Student: The target is an ATP-binding domain-containing protein from Bacillales: MRYEFEEIKKMIYGFLKSEFHSLGIICKTQVQAREVNQTIKNLSKDVYLLSFDSEEYHEGIIITSTHMAKGLEFDQVIVPFVDEPTYHTELDKSLLYIACTRAMHKFDLLYSGDRTLLLRSE

The starting binder is a nanobody, numbered sequentially rather than by an antibody scheme: EVQLQASGGGLVQPGGSLRLSCAASGITRIIPLMSWYRQAPGKQREVVATINKRLMTLYQDSVEGRFTISRDMAKNTVYLQMNSLKPEDTAVYFCNAEIVKGPYQEYWGQGTQVTVSS

This is the structural model for those sequences.
């Protein structure tokens, strides 16, 4: 998990360099989204966790889950934890596609250890 | 011609404060990404804080809560307010400007020494 958080920080820096206005960090679950938020929320005041009870869309860096990200669009998307323990079923393949399609311009998939087998053919 | 002039360094006691300034000139149409870097003797130069044209910020873990990067668009000046200084903050501090729209451009200011010692 530490490798993925260092990569997320590097990608946040890249996002700040870009012309993009919004970055989505889209996890499979809200539990994972809370973990990412707890690790990175203090690095930038522009990081927001989007949860079921959230009322407000913010420009900046949004951390959320695939379920909550449905219907939203971001200039850039990061999908962390793209590994076999997390994504391994046909339903999980659909969740990956939903997360990636939230990106208008750029997306990145991050993993540590065993990369999900769902990505082999595409 | 782009020039970055950093200032505000000095000698302070642990727990003290300093404010660094970096005035940019020669940058006209494009608002750059601005960063403060530091380099301690025998160490690699490392990014400390970054601020973009939309005033979004990113800090190194070791300075979060103690340092604040800010920007005055009218003066083309970026600041680093350094509070609760520790001996490990001792380094030469450099300001950096990056422009990635069009051809990549990167500019460095002259360093300003910050020394935290009792």
């Amino acid at each position: 998990m530490r490798y993925e958080f260092e990569e997320i920080k590097k990608m946040i820096y890249g996002f700040l360099k870009s012309e993009f206005h919004s970055l989505g960090i889209i996890c499979k679950t809200q539990v994972q989204a809370r973990e990412v938020n707890q690790t990175i929320k203090n690095l930038s005041k522009d990081v927001y966790l989007l949860s079921f009870d959230s009322e407000e869309y913010h420009e900046g860096i949004i951390i959320t889950s695939t379920h909550m990200a449905k219907g939203l669009e971001f200039d850039q998307v990061i999908v962390p934890f793209v590994d076999e323990p997390t994504y391994h079923t046909e339903l999980d393949k659909s969740l990956l596609y939903i997360a990636c399609t939230r990106a208008m311009h750029k997306f990145d998939l991050l993993y540590s250890g065993d990369r999900t087998l769902l990505l082999r053919s595409e | 011609e782009v020039q970055l002039q950093a200032s505000g360094g000095g000698l302070v006691q642990p727990g003290g404060s300093l404010r660094l300034s970096c005035a940019a000139s020669g940058i006209t149409r494009i608002i750059p990404l601005m960063s403060w870097y530091r380099q301690a003797p025998g160490k690699q130069r490392e990014v400390v804080a970054t601020i973009n044209k939309r005033l979004m910020t990113l800090y190194q873990d070791s300075v979060e809560g103690r340092f604040t990067i800010s920007r005055d668009m009218a003066k083309n000046t970026v600041y680093l307010q350094m509070n609760s200084l520790k001996p490990e903050d001792t380094a030469v501090y450099f300001c950096n400007a990056e422009i990635v729209k069009g051809p990549y451009q990167e500019y460095w200011g002259q360093g300003t020494q910050v020394t935290v010692s009792s």

Where do they meet?

Tutor: On target helices and their neighbouring loops. The binder's CDR2 covers a hydrophobic patch of target I12, Y13, F15, L16 and L43, while CDR1 and CDR3 reach target Y13 and K17. All structures and outcomes here are computed predictions about the interface, not measurements.

Student: In the first trial, how does the binder with M56K and E98G stack up against the start?

Tutor: Far behind in predicted binding, so the start stays. Binder M56 lay against target F15, L16 and D46, while binder E98 hydrogen-bonded to target Y13 and formed a salt bridge with K17. The variant cannot be placed reliably, and neither mutation can be blamed alone.

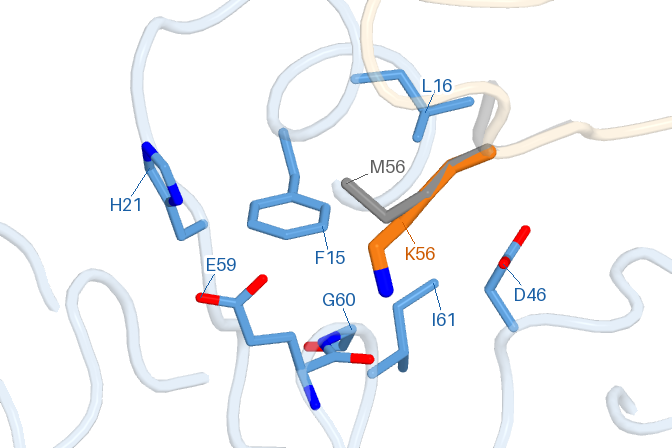
M56K overlaid on the earlier pose near target F15, L16 and D46, with the old side chain gray, the new one orange and target residues blue. In every panel, a dashed line is a polar contact in that particular model; the text counts only contacts that most of the models share.

Student: Does L33Q compromise recognition of the target?

Tutor: Yes, predicted recognition suffers badly. Binder L33, in CDR1, rested against target Y13, L16 and K17. A polar amide may suit those greasy surfaces poorly, though there is no dependable pose to inspect.

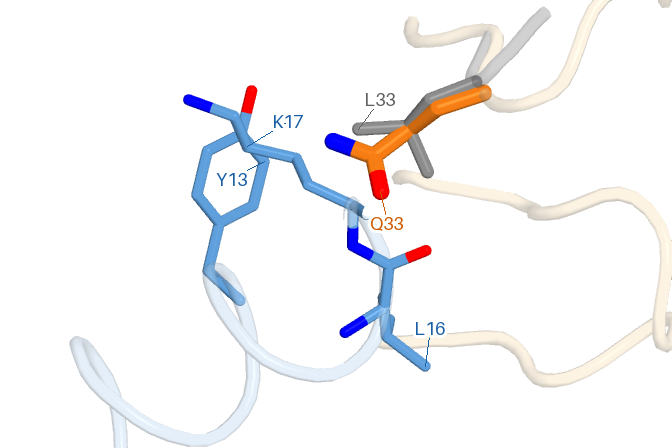
L33Q overlaid on the earlier pose, beside target Y13, L16 and K17.

Student: Is the variant with L55S and Y59Q predicted to bind more strongly?

Tutor: Yes, and it becomes the best design so far. Binder L55 only grazed target D46, whereas the serine's backbone hydrogen-bonds to target K45. Binder Q59 keeps the backbone bond to target L43, nestles against it and adds a hydrogen bond to the target's N42 backbone. Binder M56 also reaches target G60. The added bonds plausibly help, but the two mutations' effects cannot be separated.

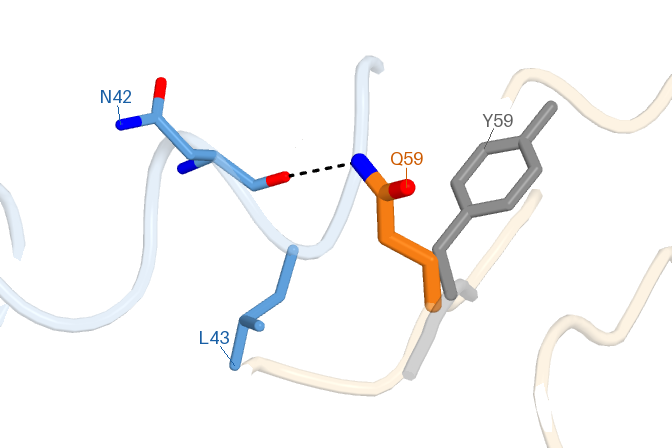
Y59Q beside target N42 and L43.

Student: Does adding V100Y make the binder stick better?

Tutor: Yes, modelled binding improves, and the mutation is kept. Both side chains lean on target K17 from CDR3, but tyrosine also hydrogen-bonds to that residue's backbone. This may explain the gain, even as binder M56 leaves target G60.

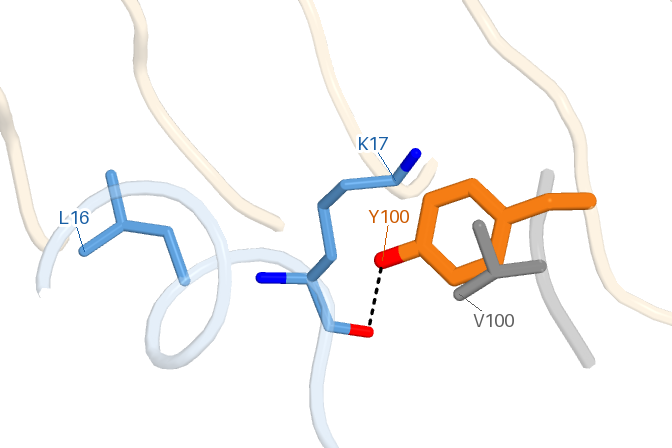
V100Y beside target L16 and K17.

Student: How does R54K compare with the best design so far?

Tutor: It falls behind in predicted binding and is dropped. Binder R54, in CDR2, touched target H21 and hydrogen-bonded to the backbone of target S18. Lysine keeps only the H21 contact, perhaps because it lacks arginine's reach and broad hydrogen-bonding head.

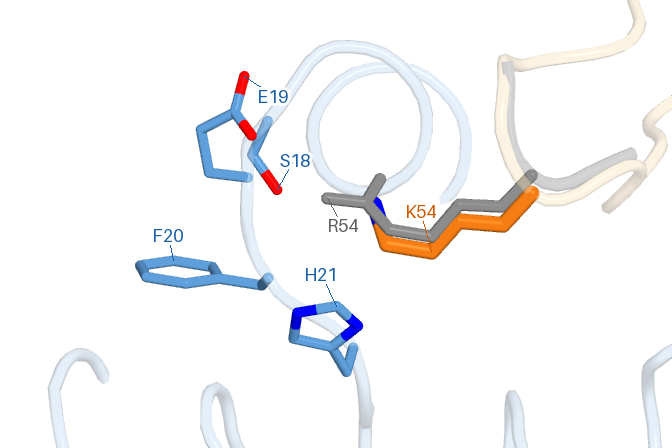
R54K beside target S18, E19, F20 and H21.

Student: Does T50H compromise recognition?

Tutor: No, predicted recognition improves, and H50 is carried forward. In CDR2, the short threonine hardly reached target Y13 and L16, whereas histidine settles against Y13. Its ring probably fills that space better, although binder L33 loses its packing against target K17.

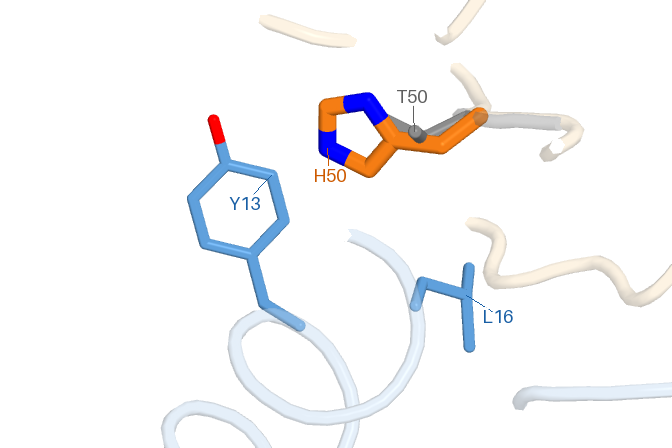
T50H beside target Y13 and L16.

Student: Is the P32S variant expected to bind more strongly?

Tutor: No, it appears comparable and is not adopted. Neither proline nor serine at this CDR1 position makes a lasting contact with the target.

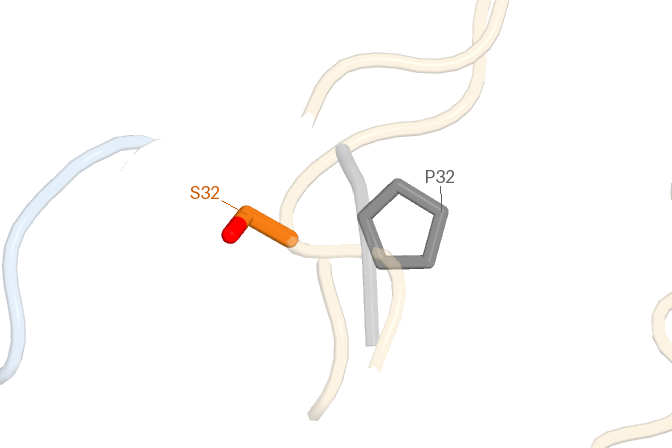
P32S, with no target residue close enough to draw.

Student: With H50 in place, does L33Q make the binder stick better?

Tutor: No, predicted binding is again far worse. The leucine now only brushes target Y13, L16 and K17, while glutamine presses on K17 and hydrogen-bonds to its backbone. Other contacts appear too, but binder Y100 loses its packing with target K17, and binder D61 with target F5. The cost of taking an amide out of water may outweigh the new bond.

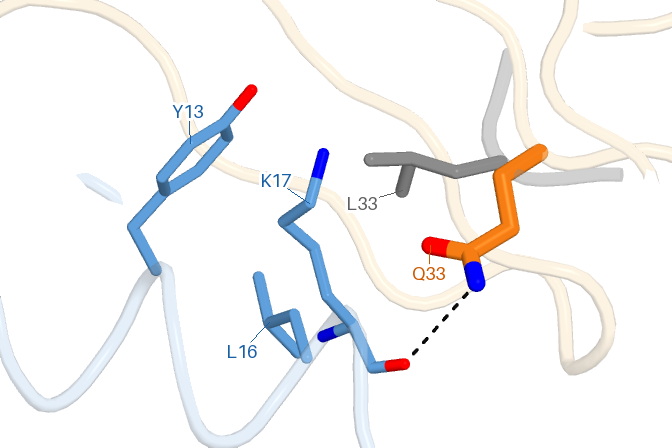
L33Q beside target Y13, L16 and K17.

Student: Where does H50Y together with T57E stand against the best design so far?

Tutor: Far behind it in the predictions. Binder Y50 still meets target Y13, and binder E57 keeps the backbone bonds to target S44 and D46 and the contact with K45. Such similar contacts do not explain the drop. A bulkier ring, or a negative charge near target D46, could be responsible.

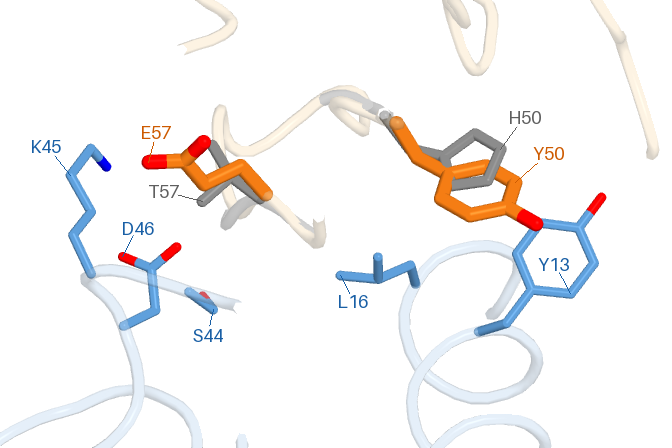
H50Y and T57E with target Y13, L16, S44, K45 and D46.

Student: Does L58Y impair recognition?

Tutor: Yes, severely in the model, which finds no trustworthy placement for the variant. Binder L58, in CDR2, fits among target I12, Y13 and L43. That hydrophobic recess probably cannot accommodate a larger ring tipped with a hydroxyl.

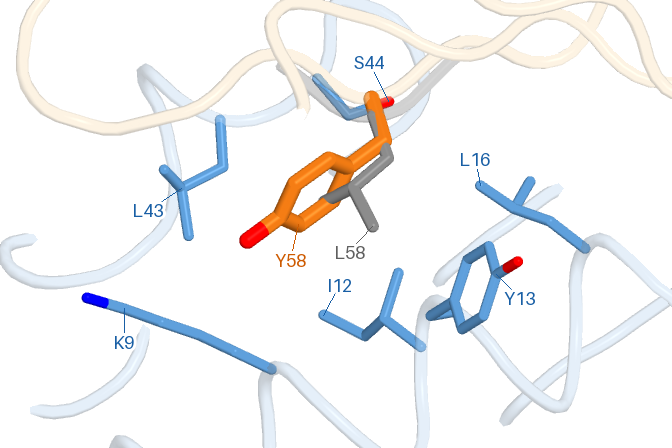
L58Y with target residues including I12, Y13 and L43.

Student: Are I30P and P32S together predicted to strengthen binding?

Tutor: No, the variant appears comparable, so neither is kept. Binder position 30, also in CDR1, has no stable target contact either way, and binder S32 merely skims target L16 and K17. Target K17 gains contacts with binder L33 and E98 but loses one with binder Y100.

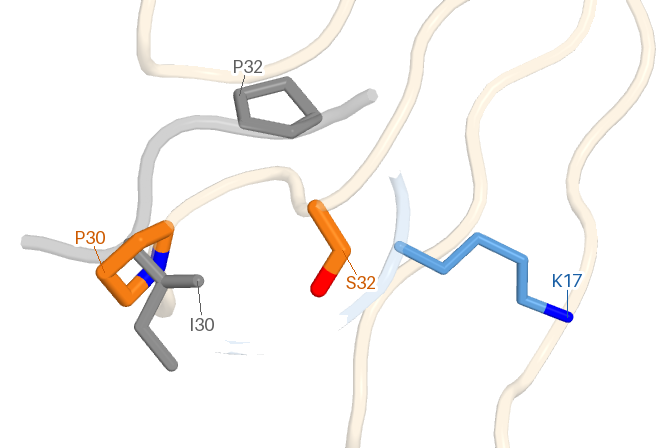
I30P and P32S with target K17.

Student: Does L33D give a better grip on the target?

Tutor: No, computed binding is worse. Aspartate stays in faint contact with target L16 and K17 but no longer brushes Y13. A charge beside this largely nonpolar surface is probably unfavorable, and no salt bridge forms between it and target K17 to compensate.

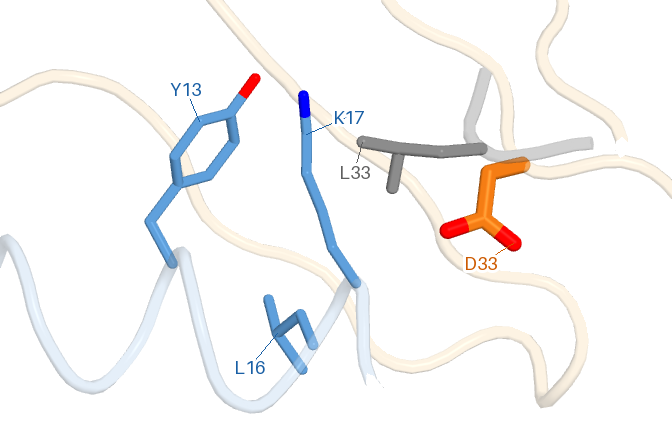
L33D beside target Y13, L16 and K17.

Student: How does L33I stack up?

Tutor: Far behind the best design so far in predicted binding. Isoleucine lies against target K17 but gives up leucine's light contacts with target Y13 and L16. Hydrophobicity alone seems insufficient here, and branching next to the backbone may be an awkward shape.

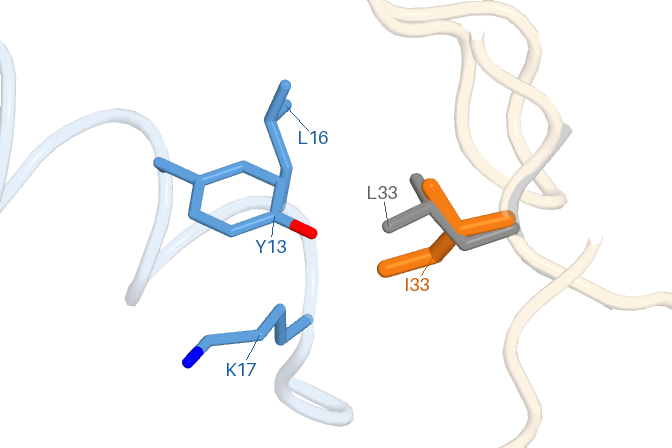
L33I beside target Y13, L16 and K17.

Student: Does I30P alone compromise recognition?

Tutor: No, predicted recognition is essentially unaffected, and I30 stays. Neither residue holds a target contact. Gains elsewhere, including a salt bridge from binder E98 to target K17, bring no evident benefit.

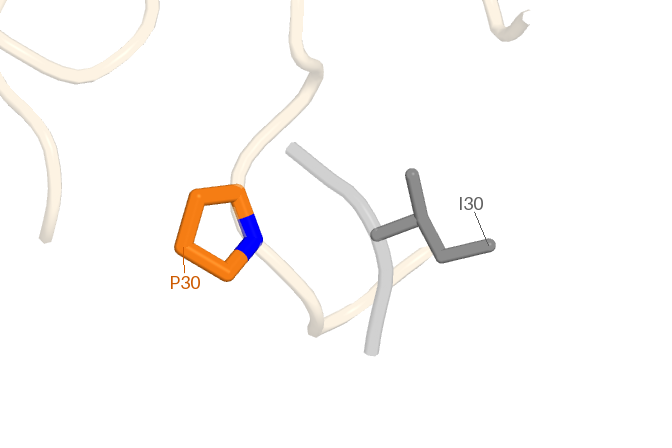
I30P, with the old binder overlaid on the new pose and no target residue close enough to draw.

Student: Is R54K predicted to bind more strongly now that the binder carries H50?

Tutor: No, it appears comparable, and R54 stays. Here arginine hydrogen-bonds to the backbones of target E19 and F20, forms a salt bridge with E19 and touches H21. Lysine retains only the H21 contact. The contacts do not explain why this loss is tolerated when the earlier one was not.

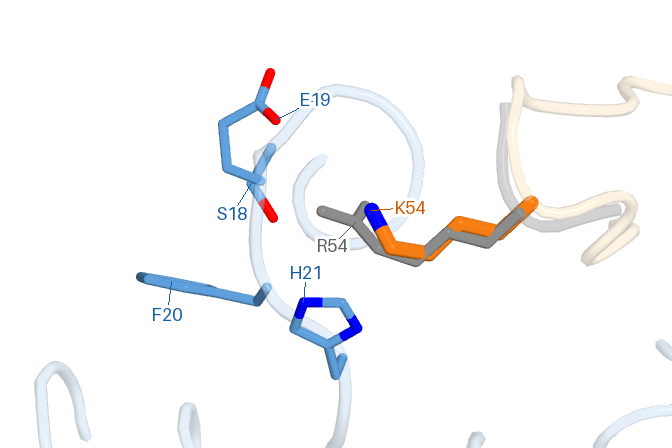
R54K beside target S18, E19, F20 and H21.

Student: Does L33F make the binder stick better?

Tutor: No, modelled binding stays roughly where it was, so leucine remains. Phenylalanine makes fuller contact with target Y13, L16 and K17, without a net gain. Like leucine, it is nonpolar and unbranched at its first side-chain carbon, which may be why it is tolerated where glutamine, aspartate and isoleucine are not.

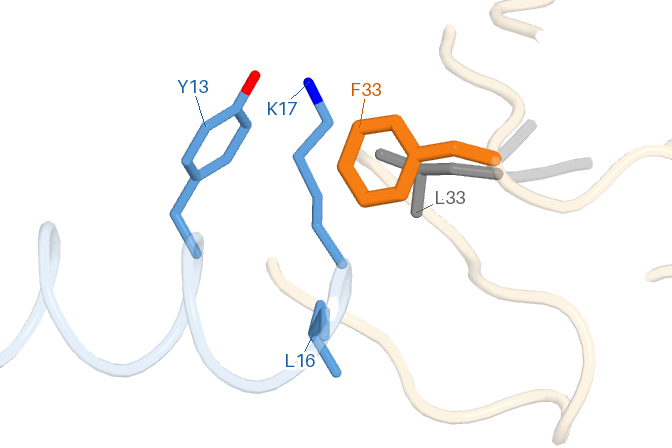
L33F beside target Y13, L16 and K17.

Student: How does S55T fare against the best design so far?

Tutor: It trails in predicted binding. Both residues bond to target K45 through their backbone, so the local contacts offer no explanation. Binder D61, in the framework, loses touch with target F5, hinting that the extra methyl group may shift how the binder sits.

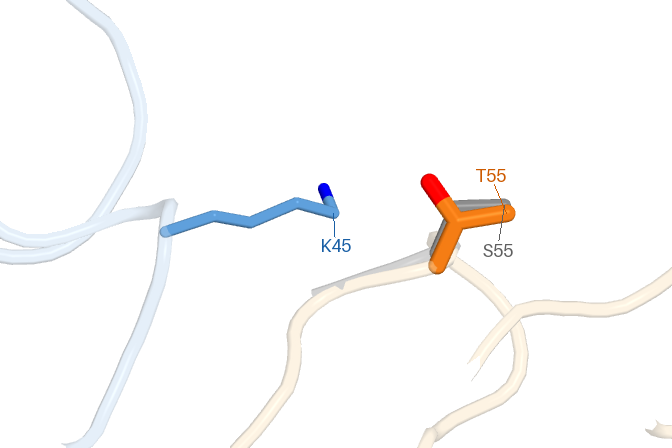
S55T beside target K45.

Student: Does I30P combined with Y100V compromise recognition?

Tutor: No, predicted recognition is about the same, and the pair is not adopted. Binder P30 stays clear of the target. Binder Y100 hydrogen-bonded to target Y13 and leaned on K17, which valine only grazes. Binder L33 and E98 pick up contacts with target K17 and may compensate, so tyrosine's earlier advantage seems to depend on context.

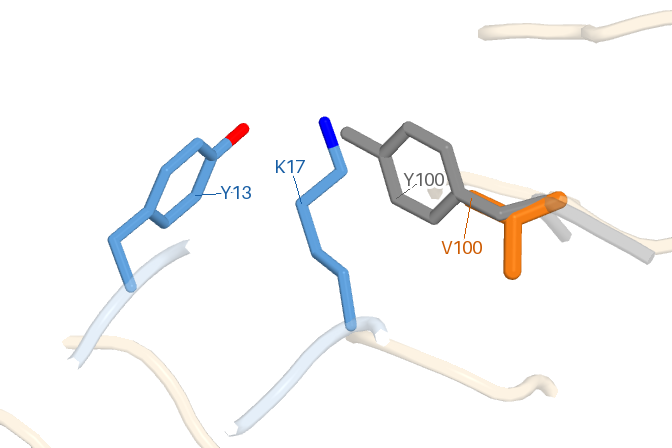
Y100V beside target Y13 and K17.

Student: Which design is best overall?

Tutor: The one carrying T50H, L55S, Y59Q and V100Y. It is predicted to bind far better than the start, with a confidently modelled interface: EVQLQASGGGLVQPGGSLRLSCAASGITRIIPLMSWYRQAPGKQREVVAHINKRSMTLQQDSVEGRFTISRDMAKNTVYLQMNSLKPEDTAVYFCNAEIYKGPYQEYWGQGTQVTVSS

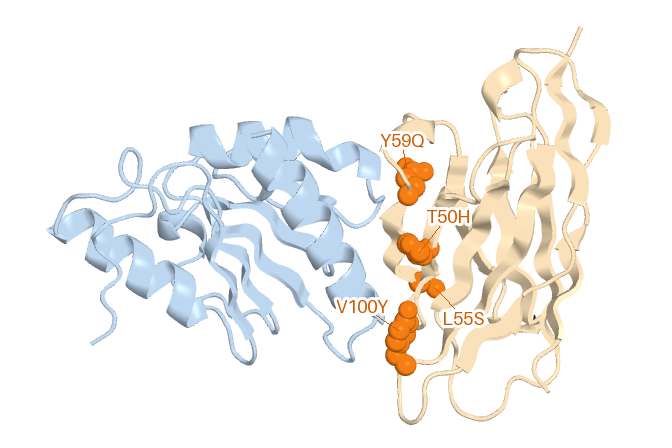
The whole final complex, with the target pale blue, the binder pale orange and side chains that differ from the start as orange spheres.

Student: What does this target want from a binder?

Tutor: The predictions favor an interface carried by CDR2. Binder L58 fits among target I12, Y13 and L43, binder M56 covers target F15, and binder H50 meets target Y13. Around that core, binder S55, T57 and Q59 hydrogen-bond along target N42 to D46, largely through backbone atoms. Charges pair at the edges, binder K53 and R54 with target E19 and binder D61 with target K9.

On the binder, they favor leucine or phenylalanine at 33, while arginine at 54 and tyrosine at 100 help in some settings, and the mutations tried at 30 and 32 matter little. They argue against glutamine, aspartate or isoleucine at 33, tyrosine at 58 and threonine at 55, and against pairing M56K with E98G or H50Y with T57E.